The target was a YozE SAM-like domain-containing protein from Streptomyces, possibly a single domain of it: MNDTADFTRWLKSHTDELNRLGSFARAVANDPHWPAAATVETYREYLEGRGAAPEVIDTLRQAWNEFQHQPHSH

The starting binder was a nanobody of 118 residues: ELQLVESGGGLVQAGGSLTVSCAASGFIFILDELHWSRQAPGKERELVATIFPDDGTNYADTVKGRFTISRDNAKNTLYLQMNSLKPEDTAMYYCARWNMFTNGNPYWGQGTQVTVSG

Predicted structure:
């Protein structure tokens, strides 16, 4: 499986959370222009190009790290 | 300063309807994700409904078809119309807003109590 495609899917599984990650996940789920199957650098450049606040970029970085270190489900 | 004030809660009989409101000051709604959440005694707070800057909406499965989220940008007010209310809908209802361009943190109101009897 492509890890970058799995990140967006993983992120969308957090859309019911009442925190920064949840708000970020909902924004991604509702964004038709969110890059498909991309590196974290591509996502960062996309968000920065849209004027995302620094806290949102920090949230992306933390989410990517969490995704990369989670145990895989079989 | 940034403020969200919920109102319109109260006691209503099962099967009834109620509209709760959230008035905002200190910012303009049009660029915000806005949502309603609720917390019943002894339960975790849960997301109920979300409205996005492009007027797209999402609802929790437990309220879909019964609740409608809307906003009036001219009045800077968010609404939740609740129909076919059940005792399980009894909770403190909170509004919140989030804007990725001005900050990355949701901001919450103080809540309004909805109690469904019967």
């Amino acid at each position: 499986m492509n890890d970058t495609a799995d990140f967006t899917r993983w992120l969308k599984s957090h859309t019911d959370e009442l925190n920064r990650l949840g708000s970020f996940a909902r924004a991604v789920a509702n964004d038709p222009h969110w890059p498909a199957a991309a590196t974290v650098e591509t996502y960062r450049e996309y968000l920065e190009g849209r004027g995302a606040a620094p806290e949102v970029i920090d949230t992306l970085r933390q989410a990517w790290n969490e995704f990369q270190h989670q145990p895989h489900s079989h | 300063e940034l403020q969200l004030v919920e109102s319109g809660g109260g006691l209503v009989q099962a099967g009834g309807s109620l509209t709760v409101s959230c008035a905002a000051s200190g910012f303009i709604f049009i660029l915000d994700e806005l949502h309603w959440s609720r917390q019943a005694p002894g339960k975790e707070r849960e997301l109920v409904a979300t409205i996005f800057p492009d007027d797209g909406t999402n609802y929790a499965d437990t309220v879909k078809g019964r609740f409608t989220i809307s906003r009036d940008n001219a009045k800077n007010t968010l609404y939740l119309q609740m129909n076919s209310l059940k005792p399980e809908d009894t909770a403190m209802y909170y509004c919140a807003r989030w804007n990725m361009f001005t900050n990355g943190n949701p901001y919450w109101g103080q809540g309004t109590q909805v109690t469904v009897s019967g």

The site combined target helix residues, including Arg20, Ser23, Phe24, Arg26, Ala27, Asn30, Arg50, Glu55 and Val56, with loop residues such as Leu18, Asn19 and Gly51 to Ala53. Numbering here is sequential along each chain and follows no antibody scheme. All structures and outcomes were computed predictions, untested by experiment. Each candidate carried one or more swaps and was compared with the incumbent, the best design up to that point.

The first candidate changed glycine 104 to tyrosine in CDR3, the nanobody's third binding loop. The starting design had no reliable placement on the target, so the glycine had no assignable contacts. Predicted affinity fell. The candidate could not be placed reliably either, leaving the cause unknown.

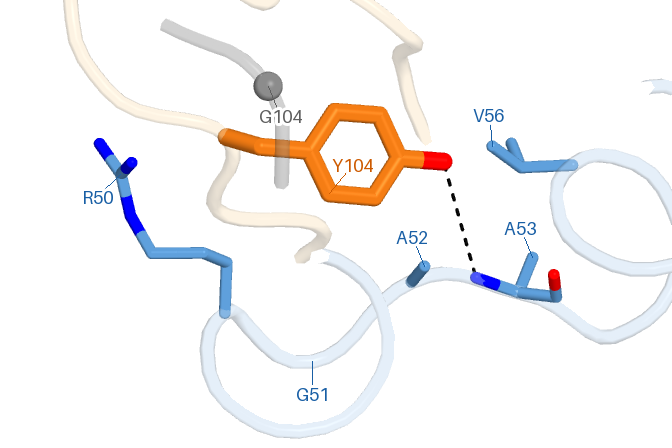
Glycine 104 to tyrosine near target Arg50 to Ala53, with the old binder laid onto the new pose, the old residue gray, the new one orange and the target's residues blue. In every panel, a dashed line is a polar contact in that particular model; the text follows the consensus of the predictions, so the two can differ.

Three swaps came next, one per binding loop: histidine 35 to tryptophan in CDR1, phenylalanine 52 to tyrosine in CDR2 and tryptophan 98 to leucine in CDR3. Together they were predicted to diminish binding. The docking remained uncertain, and no single swap could be blamed.

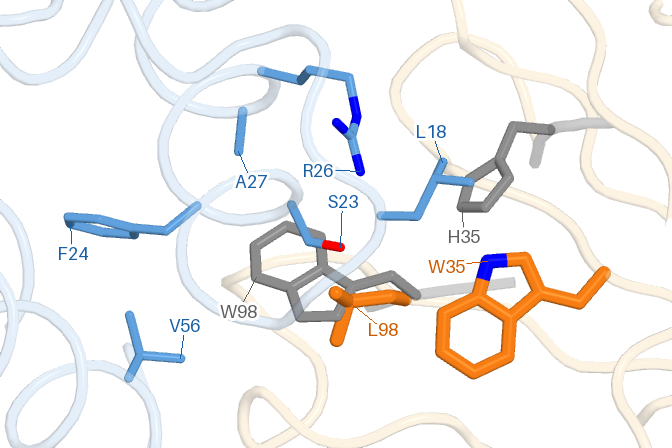
Tryptophan 98 to leucine and histidine 35 to tryptophan, with target Leu18, Ser23, Phe24 and Arg26.

Position 98 was then changed alone, from tryptophan to histidine. Predicted affinity dropped. There were still no trustworthy contacts to interpret, although histidine offered a smaller, more polar ring with less surface to bury.

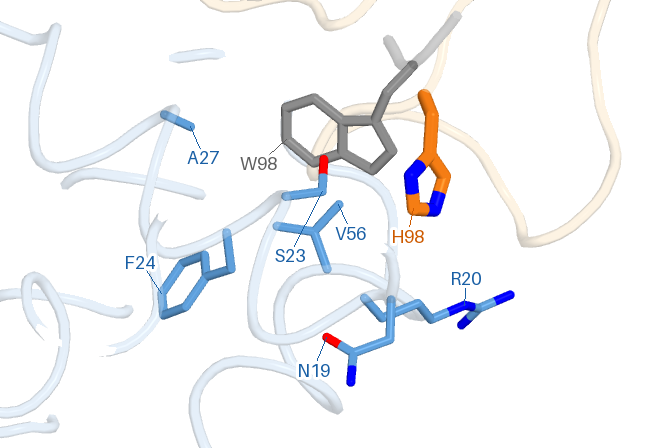
Tryptophan 98 to histidine, with target Ser23, Phe24, Ala27 and Val56.

Swapping tryptophan 98 to phenylalanine put a fully nonpolar ring there. This also lowered predicted affinity, and the starting design remained the incumbent. With the complex unresolved, a preference for tryptophan's larger ring was only a tentative inference.

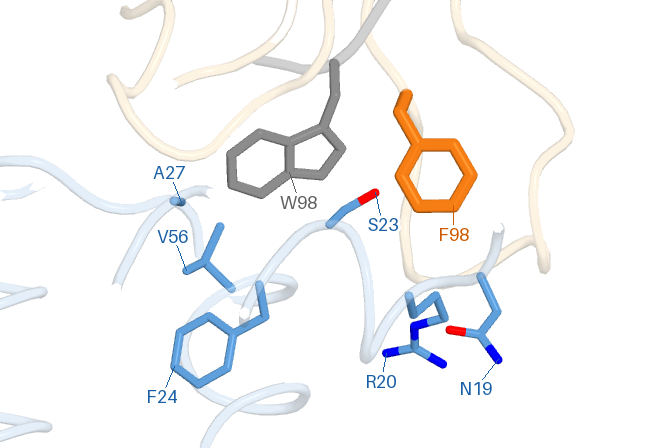
Tryptophan 98 to phenylalanine, with target Ser23, Phe24, Ala27 and Val56.

Another CDR3 swap, asparagine 103 to aspartate, added a negative charge at a position with no established partners. Predicted affinity rose sharply, and the candidate became the incumbent. The nanobody now docked in a well-defined way, yet its Asp103 only grazed target Ala53, Glu55 and Val56. Those contacts did not explain the gain, particularly as Glu55 was also acidic. An effect on the loop's shape was one possibility.

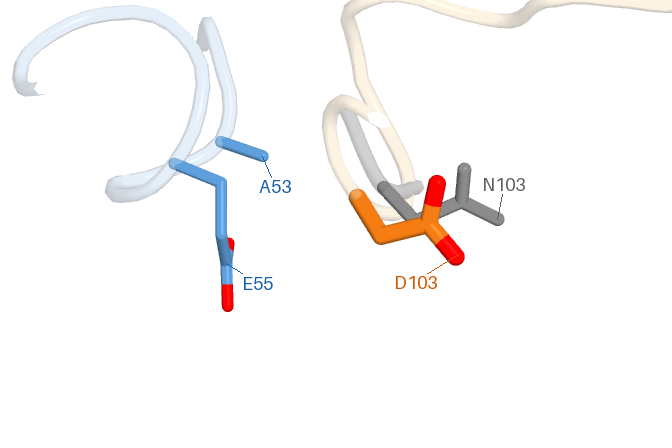
Asparagine 103 to aspartate, with target Ala53 and Glu55.

The next candidate changed methionine 100 to phenylalanine, where the CDR3 backbone formed a hydrogen bond with the backbone of target Ala53. The swap was predicted to diminish binding greatly, and the docking became uncertain again. A rigid ring may have been unable to fit where flexible methionine let the two backbones meet.

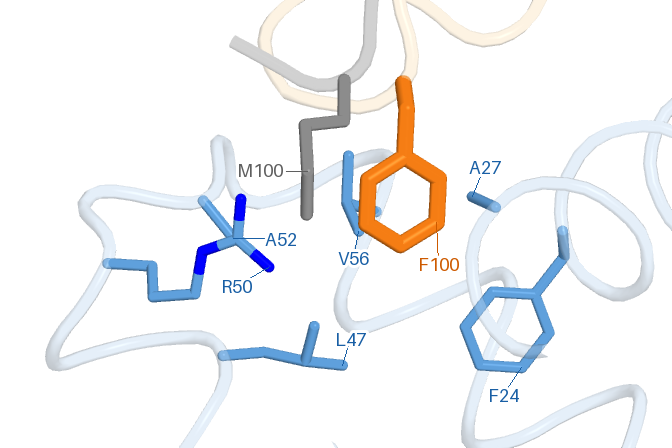
Methionine 100 to phenylalanine, with target Phe24, Leu47, Ala52 and Val56.

One position along, phenylalanine 101 to threonine replaced a ring that rested on target Gly51. Predicted affinity fell, so the swap was dropped. Threonine still lay against Gly51, but probably covered less of the target's loop.

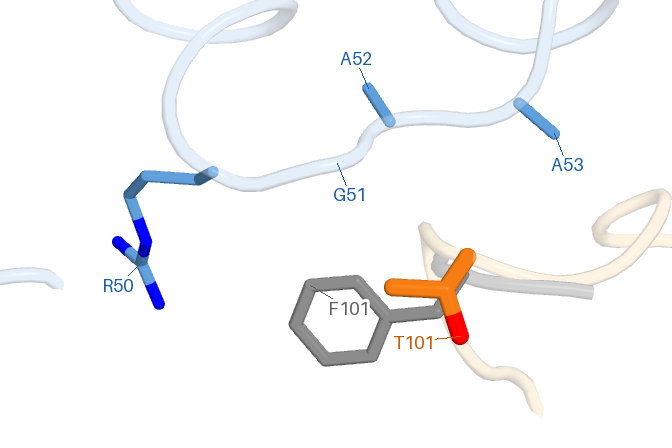
Phenylalanine 101 to threonine, with target Arg50, Gly51, Ala52 and Ala53.

In CDR1, glutamate 33 to glutamine neutralized a side chain that lay against target Arg26 and formed a salt bridge with it. The swap was predicted to boost binding and was carried forward. The binder's Gln33 hydrogen-bonded to both Arg26 and the backbone of target Ser23. The amide's ability to donate as well as accept hydrogen bonds likely outweighed the lost charge pairing.

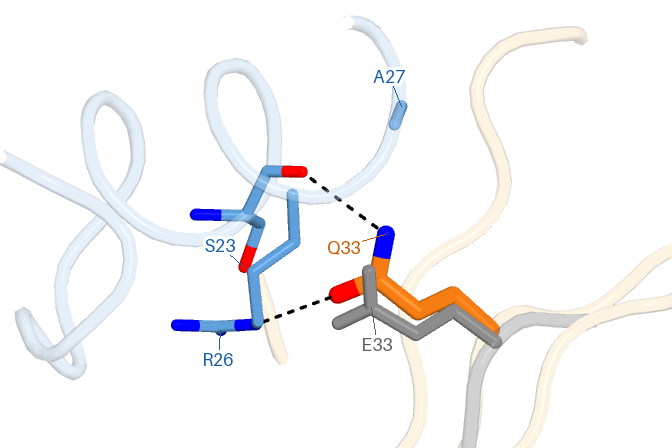
Glutamate 33 to glutamine, with target Ser23, Arg26 and Ala27.

Methionine 100 to glycine removed a side chain that, in this incumbent, touched target Ala52 beside the backbone bond to Ala53. Predicted affinity fell steeply. No dependable binding arrangement remained, perhaps because glycine both gave up nonpolar contact and loosened CDR3.

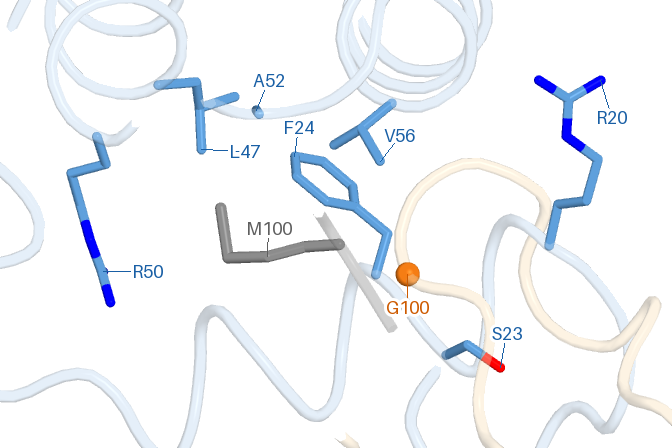
Methionine 100 to glycine, with the variant laid onto the earlier pose near target Phe24, Leu47, Ala52 and Val56.

Tryptophan 98 to methionine altered a CDR3 residue now seen to lie across target Ser23, Phe24, Ala27 and Val56. A large fall in predicted affinity followed, and the nanobody lost its defined placement. A slender chain presumably could not cover the helical surface that the broad ring had spanned.

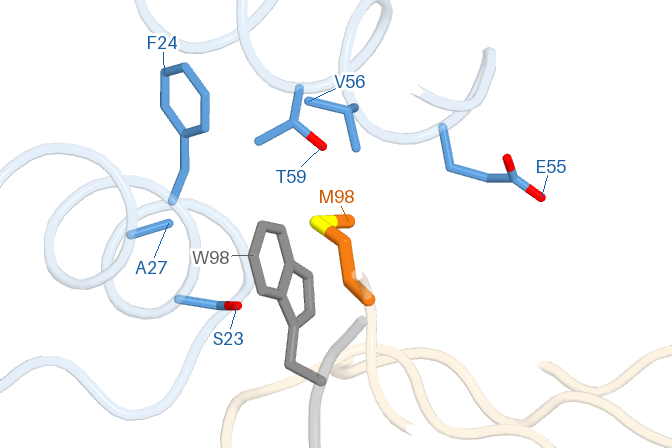
Tryptophan 98 to methionine, with target Ser23, Phe24, Ala27 and Val56.

In CDR2, phenylalanine 52 to alanine removed a ring set against target Arg26 and Asn30. This too was predicted to diminish binding severely, with no reliable docking. Aromatic faces generally pair well with the flat groups of arginine and asparagine, and a methyl group was probably too short to reach them.

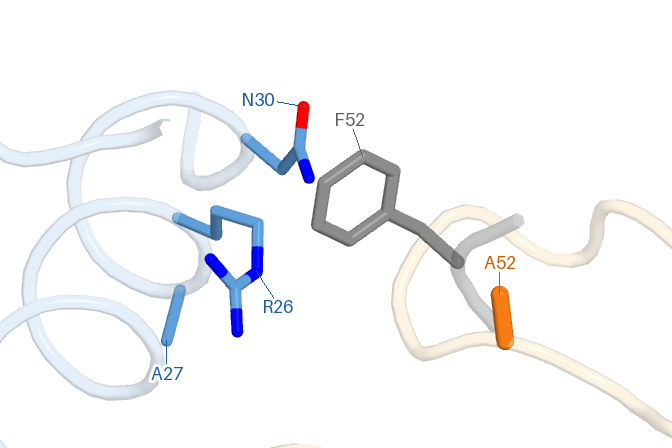
Phenylalanine 52 to alanine, with target Arg26, Ala27 and Asn30.

Nearby, aspartate 54 to threonine replaced a hydrogen-bond partner of target Asn30. Predicted affinity was essentially unchanged, and the incumbent stayed. Threonine merely brushed Asn30, suggesting that the original bond contributed little, as often happens where water competes.

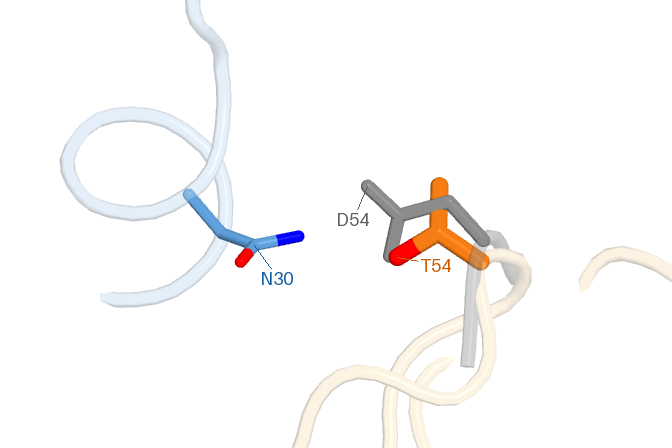
Aspartate 54 to threonine, with target Asn30.

The swap of proline 106 to isoleucine came where CDR3 leaned on target Asn19 and Arg20. Predicted affinity rose, giving a new incumbent. Isoleucine kept both partners, while the binder's Met100 shifted its packing from target Ala52 to Val56. Either the larger nonpolar side chain or release of proline's backbone constraint could have helped the loop settle.

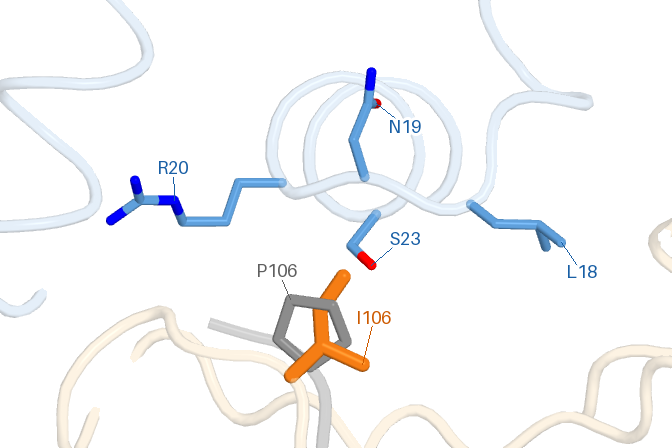
Proline 106 to isoleucine, with target Leu18, Asn19, Arg20 and Ser23.

A CDR2 candidate combined threonine 50 to arginine, phenylalanine 52 to leucine and aspartate 54 to alanine. The threonine had touched target Arg26, the phenylalanine both Arg26 and Asn30, and the aspartate, by now only faintly, Asn30. Predicted affinity plunged, and the complex became ill-defined. Repulsion between arginines and loss of the aromatic ring were both plausible causes, but could not be separated.

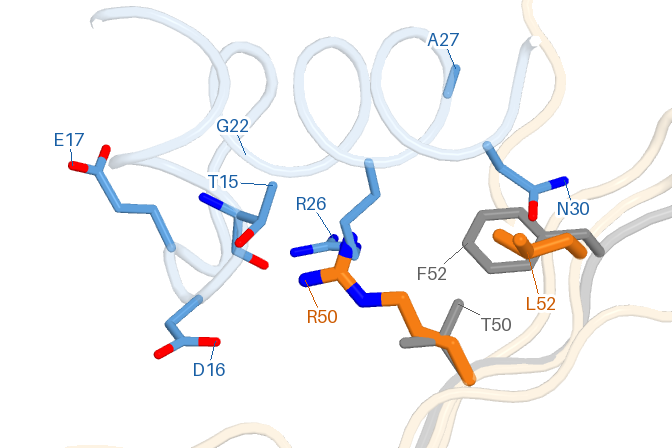
Phenylalanine 52 to leucine and threonine 50 to arginine, with the variant laid onto the earlier pose near target Arg26, Ala27 and Asn30.

Another candidate joined glutamine 33 to serine, methionine 100 to leucine and threonine 102 to phenylalanine. The glutamine had bonded to target Ser23 and Arg26, the methionine had engaged Ala53 and Val56, and the threonine had skimmed Ala53. The set was predicted to diminish binding greatly. New contacts could not be assigned, though serine's short reach, leucine's branching or the added bulk in CDR3 might each have contributed.

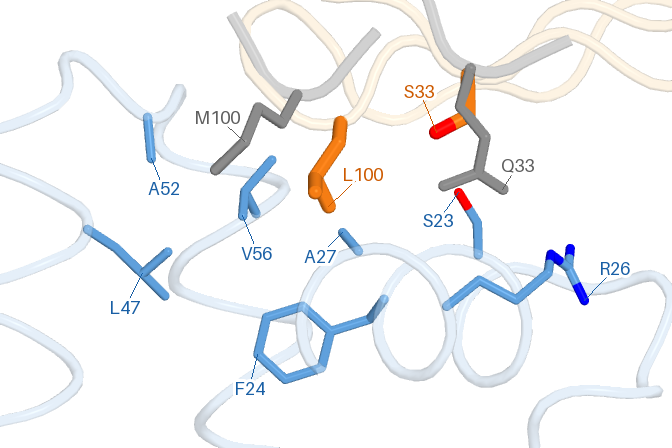
Methionine 100 to leucine and glutamine 33 to serine, with target Ser23, Arg26, Ala52 and Val56.

Asparagine 105 to serine shortened a CDR3 residue hydrogen-bonded to target Arg20. Predicted affinity held about level, and the swap was not kept. Serine also bonded to Arg20, so either small polar residue apparently served.

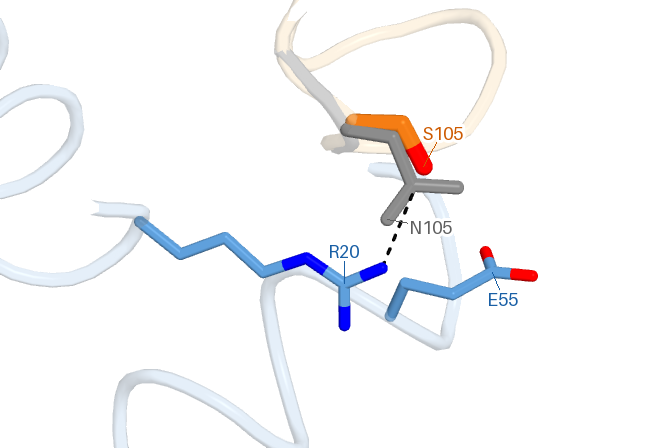
Asparagine 105 to serine, with target Arg20 and Glu55.

Leucine 31 to glycine in CDR1 and glycine 56 to asparagine in CDR2 were then combined with phenylalanine 101 to threonine. Of the old residues, only the phenylalanine had lasting target contacts, with Arg50 and Gly51. Predicted affinity rose, and all three swaps entered the incumbent. The binder's Asn56 gained a hydrogen bond to target Asn30, Thr101 touched only Gly51, and Gly31 made no stable contact. Its Met100 also regained target Ala52. Because the threonine swap alone had fared worse in an earlier design, the new bond was a plausible source of the gain, but no candidate isolated it.

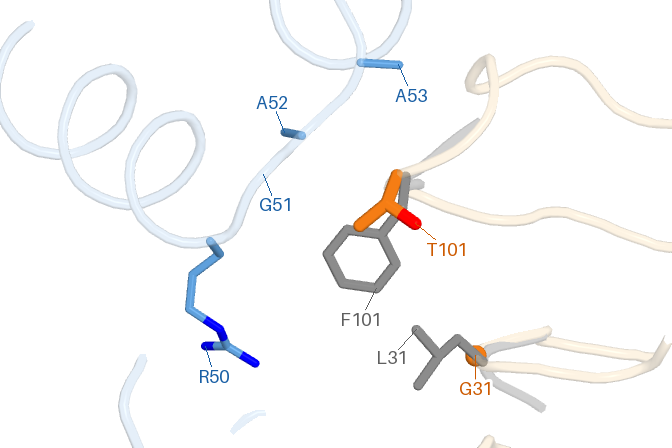
Phenylalanine 101 to threonine and leucine 31 to glycine, with target Arg50 to Ala53.

Methionine 100 to glycine was tried again, with the methionine now touching target Ala52 and Val56 and still backbone-bonded to Ala53. Predicted affinity fell heavily. Glycine held no lasting contact, the nanobody shifted, and its Ile106 lost contact with target Arg20. Methionine thus appeared to anchor more than its immediate surroundings.

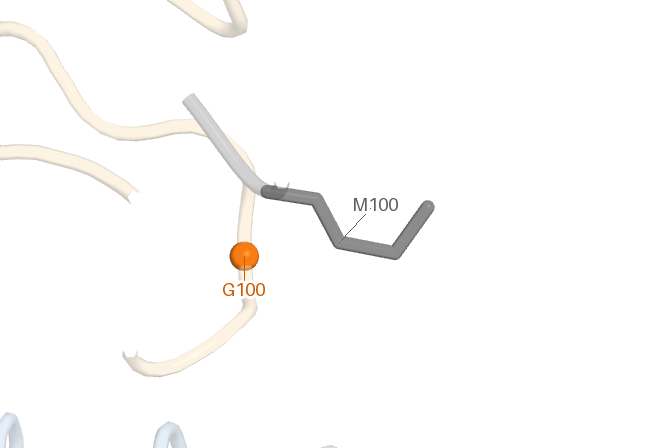
Methionine 100 to glycine, with the old binder laid onto the new pose and no target residue near enough to draw.

Glutamine 33 to tryptophan replaced a residue that rested on target Ser23 and hydrogen-bonded to its backbone and to Arg26. The swap was predicted to diminish binding sharply. Tryptophan lay against target Ala27 instead and made neither bond, so added nonpolar surface seemed a poor substitute for well-placed polar groups.

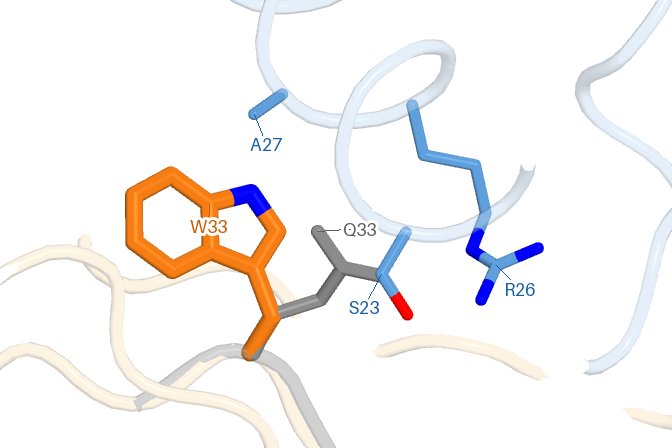
Glutamine 33 to tryptophan, with target Ser23, Arg26 and Ala27.

The best design overall carried the new residues Gly31, Gln33, Asn56, Thr101, Asp103 and Ile106, with a confidently modelled interface and predicted affinity far above that of the start: ELQLVESGGGLVQAGGSLTVSCAASGFIFIGDQLHWSRQAPGKERELVATIFPDDNTNYADTVKGRFTISRDNAKNTLYLQMNSLKPEDTAMYYCARWNMTTDGNIYWGQGTQVTVSG

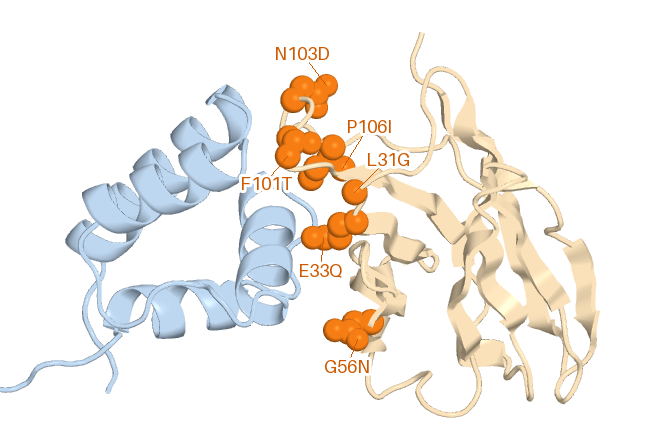
The whole final complex, with the target pale blue, the binder pale orange and the side chains that differ from the start as orange spheres.

Against this target, the predictions favored a binder built around three nonpolar residues. Trp98 laid a broad ring across target Ser23, Phe24, Ala27 and Val56. Met100 fitted a flexible chain against target Ala52 and Val56 while its backbone bonded to Ala53, and Phe52 presented an aromatic face to target Arg26 and Asn30. Around them, Ile106 was preferred over proline beside target Asn19 and Arg20. The framework residues Ser37, Arg45, Leu47 and Trp108 gathered around target Leu18, though they were never varied.

Among the binder's polar residues, the predictions favored a neutral amide at 33, bridging target Ser23 and Arg26, and aspartate at 103 despite its scant contact. Asn56 was supported only as part of a combination, while positions 54 and 105 each tolerated another small polar residue. The changes to avoid were smaller side chains at 52 or 98, glycine or phenylalanine at 100, tryptophan at 33 and, on evidence from the starting design alone, tyrosine at 104.